Target, a TIGR03086 family protein from an Acidimicrobiaceae bacterium: MMSDTTGESNDPVDVIQLYVDALALFGNAVRDLADHEWDLPTPSTDWNVKEVVAHVVLGEAHLPAVLSGDTTTTQNEFSVDLLGASPMAAWRGTALQAIEAARAPGIVEQTFELDMGAVDGRQLLGYRITDNVVHAWDLHVAAGRPRSIDDRFAEWLLEFWQPVASQIADTDFFGAPTAPASDSPSDRLLALLGRTSPPSS

Starting design, an 81-residue minibinder: MKTKEELLNDVLNDSILGTMYFLGVVKDPKSPFAKKLIEAMRDFLKENGVDPSEFDPDNLDLKKIKKAFKLVRQVYKEKRR

Backbone model:
Amino acid sequence: MMSDTTGESNDPVDVIQLYVDALALFGNAVRDLADHEWDLPTPSTDWNVKEVVAHVVLGEAHLPAVLSGDTTTTQNEFSVDLLGASPMAAWRGTALQAIEAARAPGIVEQTFELDMGAVDGRQLLGYRITDNVVHAWDLHVAAGRPRSIDDRFAEWLLEFWQPVASQIADTDFFGAPTAPASDSPSDRLLALLGRTSPPSS
Amino acid sequence: MKTKEELLNDVLNDSILGTMYFLGVVKDPKSPFAKKLIEAMRDFLKENGVDPSEFDPDNLDLKKIKKAFKLVRQVYKEKRR
């Protein structure tokens, strides 16, 4: 099985392009939803499909303010009403604005002095990539069309979270920690983030 | 800086912000941010009948911080049911 990844997922990974690709992954998952699938439960046990989509769209909607240095932005309780009549239009509008903000010169290396401490643009984008990739996986599972997370995303996200993995272990922000279903990058990432791969059939 | 209520809401309702806040508290548990967030959590626990005395802002370690964050989220989920 062993894939040769020694030269394929290394520096210089363009984190902005990876973010754009993560947004596209999530957008495609939304586009593929049939009307009846919007009320289905997801692996995010507190959220059905519609609520997962609203959460991701809200996070994208807030990114431009965070990247401009606005530390006063409030994360209000999300509401599915923010999706309006066309969830695809809501997603597209917020994704385009977030991409524009992320492409401002120097963003990736810039340090933002937030209330919880200094973070850089790479970290902020890493959080958004996590949200989009993992919740795209949630939508695929909810729709009965599960698939592994592509190695390019999974390997990058494993490296992204590795420095703090022991600190976030046994927290419940992503659900209860699990053992990986296999040693694949996808299964290791899912386990790190408290998810269990569905059985293959 | 956000109010106590706003900070607590972020922890309760946003896994990414909650993780960022958790890591910020772990990195500097005596910062003004960490003290404010821990006080918000203690107030929330007390208001919901849970003894907050273990979570002294001047005496936190990683295990206590993990426990505080988990407990407020657990109490919140139980309250909504």

The site combines target helices, bearing H55, V66, Y127, W161 and I168, with loops that include D46, T71 to F78, L114 to M116 and A169 to F173. The binder faces it mainly with its second and fourth helices and the loop before the second. All structures and binding changes here are computed, and none has been checked by measurement. Substitutions always refer to the binder.

Step 1. What do M1H and E6K do to the starting design?

Prediction: Binding is about unchanged. At the binder's N-terminus, M1 rests on target D115, whereas histidine only grazes it. In the first helix, lysine trades the glutamate's contact with target T74 for Q75. Neither charge forms a salt bridge, which may explain why the reversal matters little. The starting design stays.

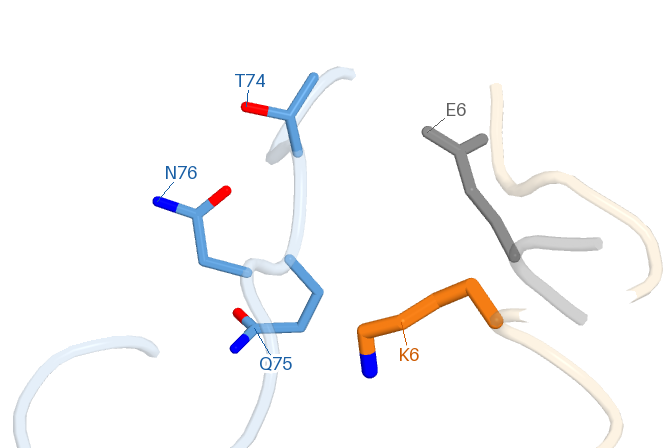
E6K near target T74, Q75 and N76, with the old side chain gray, the new one orange and target residues blue. Dashes in these pictures mark polar contacts in a single prediction; the text goes by what most predictions agree on, which may be fewer bonds.

Step 2. How does the design respond to S15L with M20F?

Prediction: It binds more weakly. Binder loop residue S15 hydrogen-bonds to the backbone of target F173, and leucine keeps only the packing. In the second helix, phenylalanine adds target V119 and L124 to methionine's partners, M116 and Y127. The lost bond may outweigh that gain, or the ring may fit poorly. Both are dropped.

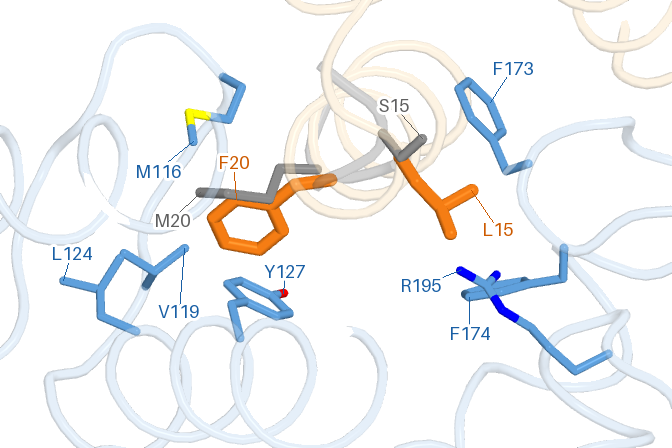
S15L and M20F with target M116, V119, L124, Y127 and F173.

Step 3. What follows from F33A and K66Y?

Prediction: Affinity falls. Alanine in the third helix still touches target D115 and M116, though with less surface to offer. In the fourth helix, K66 hydrogen-bonds to the backbone of target S166 and A169, while tyrosine bonds to that of D172 instead. The pose shifts and the second helix loses packing on target W161 and I168, a plausible cost. Neither is kept.

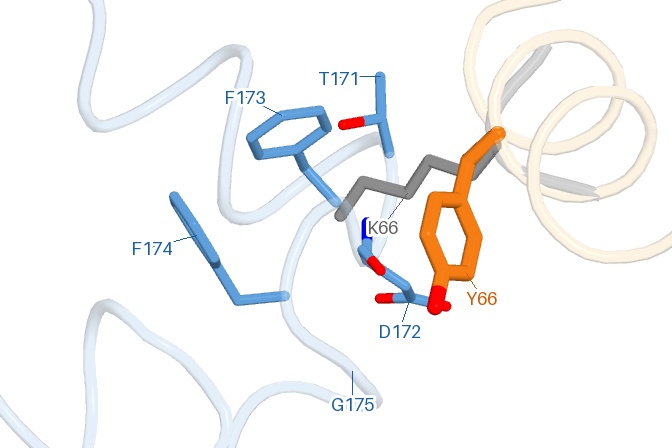
K66Y beside target T171, D172 and F173, with the old binder laid onto the new pose.

Step 4. What if D14A accompanies S15L?

Prediction: The design binds far worse, and no reliable pose emerges. Originally, binder D14 lightly touches target H55 and Q75, and S15 bonds to the F173 backbone. Removing both polar side chains may unsettle this loop, but there are no trustworthy new contacts to test that idea. The pair is discarded.

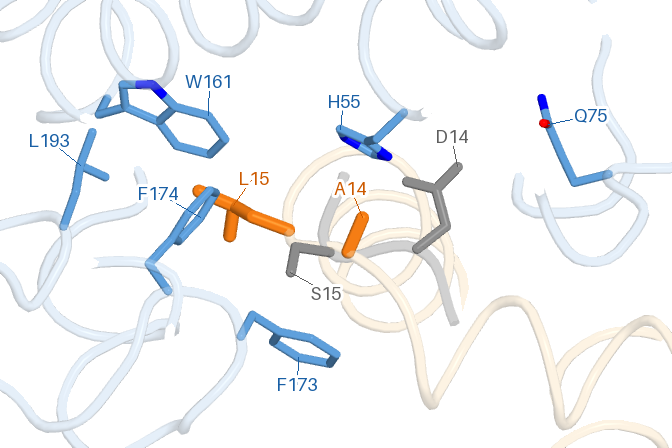
D14A and S15L near target H55, Q75 and F173, with the variant laid onto the earlier design's pose.

Step 5. How do F69W and K70M, both in the fourth helix, fare?

Prediction: Affinity holds roughly steady. Tryptophan packs on target F173 as phenylalanine does, and methionine lies on target T171 where lysine lies on D172. Binder K70 has no salt bridge in this pose, so its charge may be dispensable here. The starting design remains.

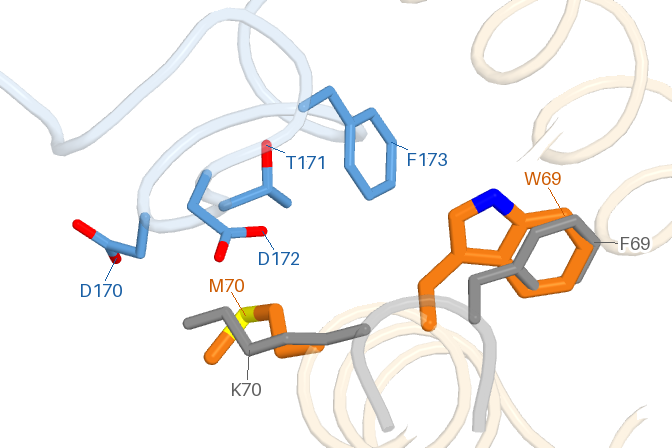
F69W and K70M with target D170 to F173.

Step 6. What comes of N13A with Y21F?

Prediction: The pair impairs binding. Alanine at the end of the first helix gives up a faint contact with target W47, while position 21, in the second, packs on target M116 with or without its hydroxyl. These small differences do not explain the decline. Neither is retained.

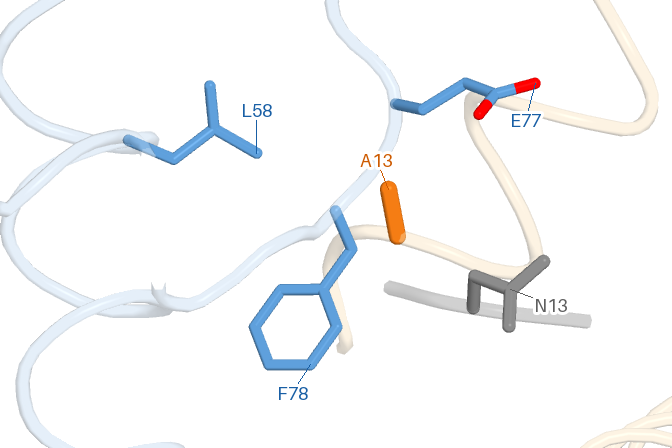
N13A near target L58, E77 and F78.

Step 7. Do N9D and L23N alter binding?

Prediction: There is little difference. Aspartate in the first helix loses a glancing contact with target N76. In the second, asparagine only skims target V164 and Q167, where leucine packs. Binder K66 meanwhile exchanges its backbone hydrogen bonds for a salt bridge to target D170, perhaps compensating. The starting design stands.

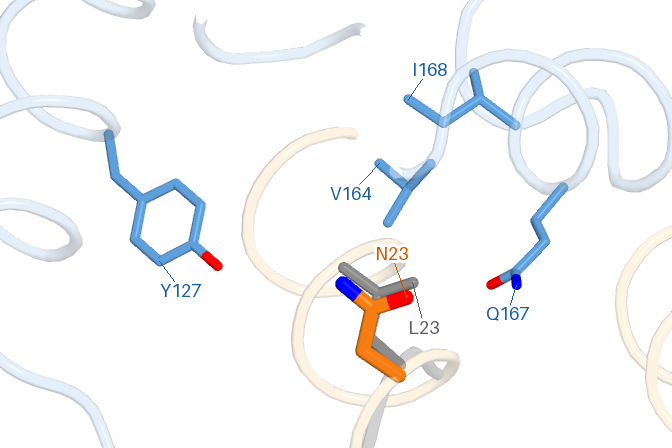
L23N facing target Y127, V164, Q167 and I168.

Step 8. What is the effect of F33N and K77R?

Prediction: Binding stays much the same. Asparagine keeps the phenylalanine's contact with target M116 and hydrogen-bonds to the D115 backbone, so a ring seems optional. Arginine in the fourth helix preserves the salt bridge to target D46 and adds D172, but binder I16 loses target Y127. Nothing is carried forward.

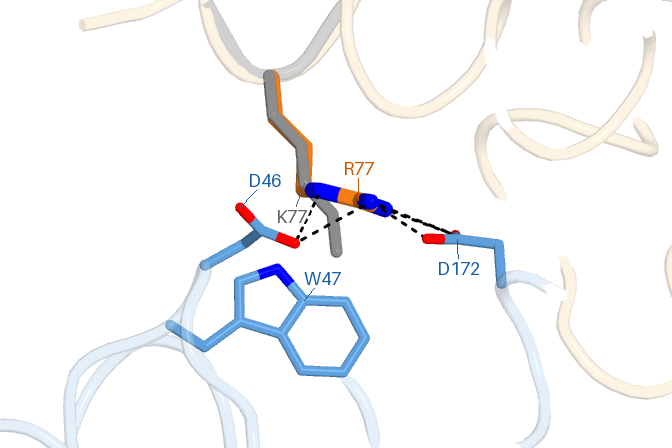
K77R with target D46, W47 and D172, the old binder laid onto the new pose.

Step 9. Where do N13H and T19V lead?

Prediction: The design binds more tightly. Histidine brushes target N76 as well as W47, remaining peripheral. In the second helix, T19 packs on target W161, and valine also reaches F173 and F174. Exchanging a hydroxyl for a methyl keeps the branched shape and probably suits these aromatic neighbours. This becomes the best design so far.

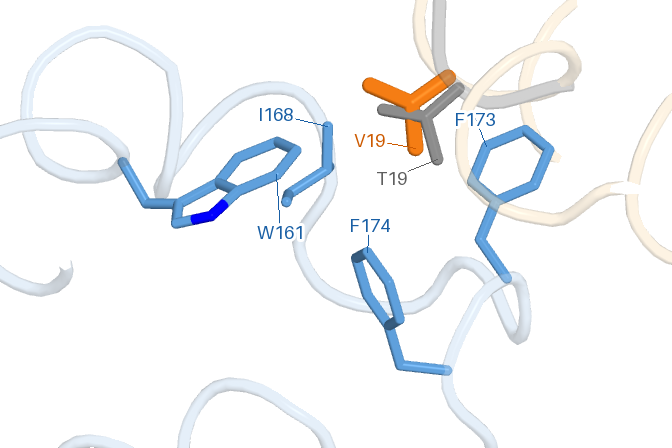
T19V among target W161, I168, F173 and F174.

Step 10. On that design, what do H13N and L62P do?

Prediction: Affinity hardly moves. Asparagine, like histidine, only grazes target W47 and N76, now with F78. Proline in the fourth helix removes a marginal contact with target Q167. Since position 13 reverts without evident cost, T19V is the likelier source of the preceding gain. The step 9 design stays.

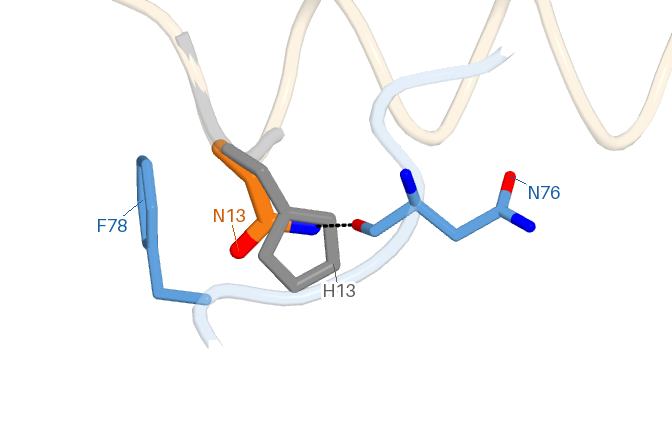
H13N beside target N76 and F78.

Step 11. What happens with M20P and K30S?

Prediction: Affinity rises. Proline retains methionine's packing on target M116 and Y127, and loop position 30 has no lasting target contact before or after. The pose shifts, bringing binder K2 and L7 against target D115, while V19 leaves target F174. Proline may stiffen the beginning of the second helix, although neither substitution is tested alone. Both join the best design so far.

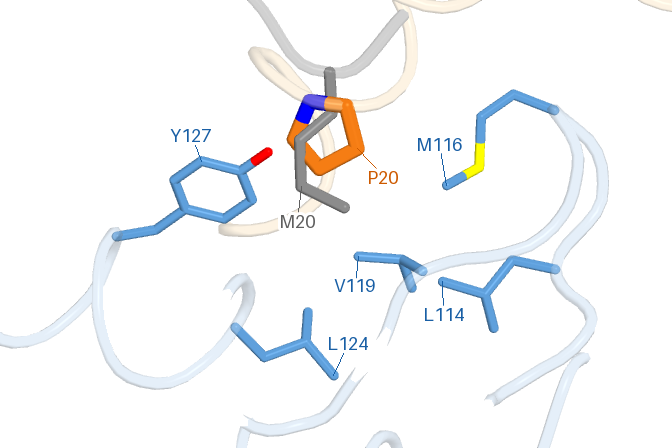
M20P with target L114, M116, V119, L124 and Y127.

Step 12. How is binding affected by L62K and K70F?

Prediction: It becomes far weaker. Position 62 packs on target Q167 either way. Binder K70 now has a salt bridge and a backbone hydrogen bond to target D170, both lost when phenylalanine settles against D172. Binder I16, L17 and V19 also lose packing. The newly paired charge could explain the contrast with K70M in step 5, though L62K may contribute. Both are rejected.

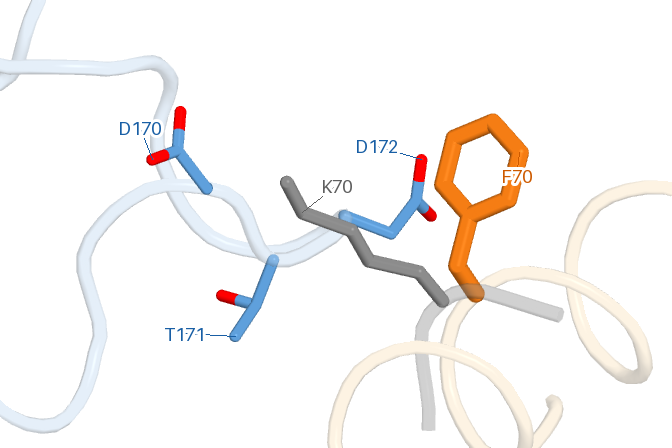
K70F next to target D170, T171 and D172.

Step 13. What about K77R with R80K, near the binder's C-terminus?

Prediction: The design binds about equally well. Arginine again adds target D172 to the salt bridge with D46. Lysine at 80 keeps the bridge to target E77 but loses the hydrogen bond to the F78 backbone. Either positive residue seems adequate at these positions. The step 11 design remains.

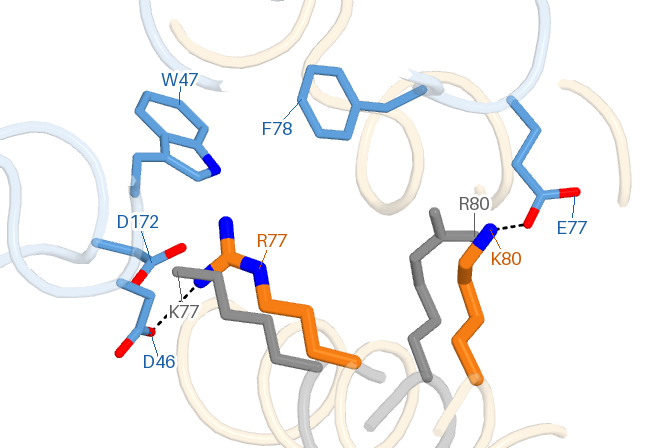
K77R and R80K with target D46, E77, F78 and D172.

Step 14. What results from L17I and L62I?

Prediction: The design binds worse. The isoleucines keep the leucines' partners, target V66 and Q167 respectively, yet distant binder R80 loses its bonds to target E77 and F78. Branching close to the backbone may disturb the two helices, but the local contacts offer no explanation. Both leucines stay.

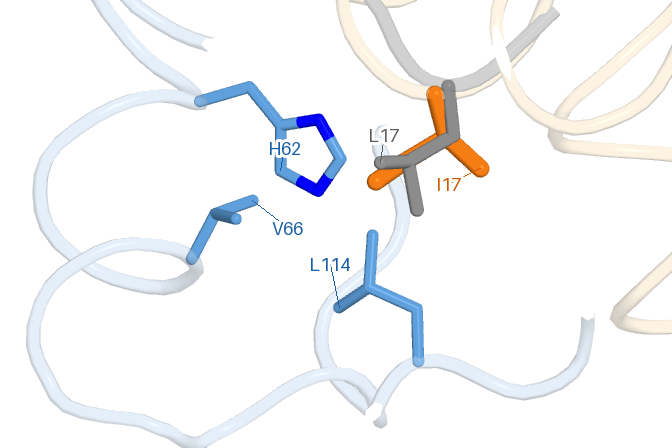
L17I near target H62, V66 and L114.

Step 15. How does the design fare with D14L and Y21E?

Prediction: Affinity falls sharply. Binder D14 now hydrogen-bonds to target H55, whereas leucine packs on W47 and D172. Glutamate still touches target M116, placing a charge against a nonpolar side chain. The pose shifts, and binder K2 and L7 lose their packing on target D115. Either substitution could be responsible, and neither is kept.

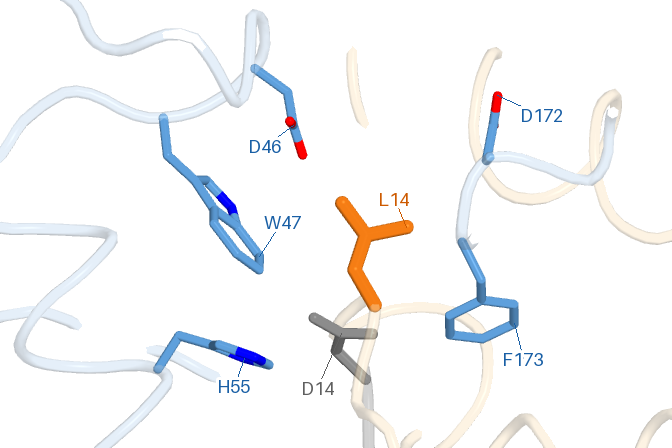
D14L with target D46, W47, H55, D172 and F173.

The best design overall comes from step 11. It carries N13H, T19V, M20P and K30S, has a confidently modelled interface and is predicted to bind more tightly than the start.

Final design: MKTKEELLNDVLHDSILGVPYFLGVVKDPSSPFAKKLIEAMRDFLKENGVDPSEFDPDNLDLKKIKKAFKLVRQVYKEKRR

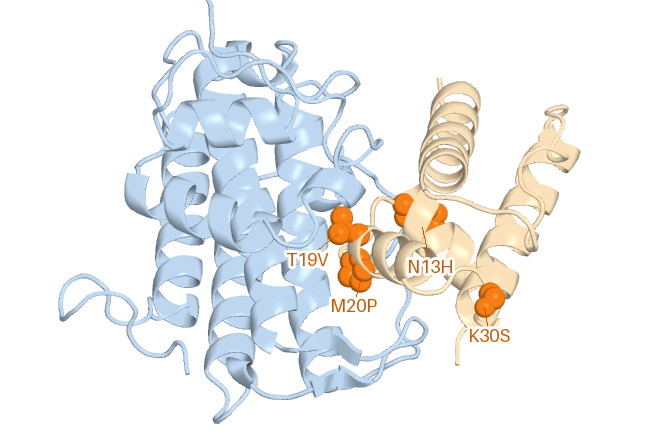
The final complex, with the target pale blue, the binder pale orange and side chains that differ from the start as orange spheres.

The predictions favor a nonpolar centre on the binder. Valine at 19 meets target Y127, W161, I168 and F173, and compact proline at 20 lies on M116 and Y127. Around them, binder I16 and L17 cover target V66, Y21 rests on M116, and F22 and F69 pack on F173, though 16 and 22 are never varied.

They also favor polar anchors: binder D14 for target H55, K66 for the backbone of S166 and A169, and positive side chains at 70, 73, 77 and 80 for target D170, D172, D46 and E77. Binder positions 1, 6, 9, 23 and 33 appear more tolerant.

Predicted losses come from paired substitutions, so the warnings are tentative: avoid nonpolar replacements at binder 14 and 15, aromatic ones at 20, 66 and 70, isoleucine at 17 and 62, and the loss of tyrosine at 21.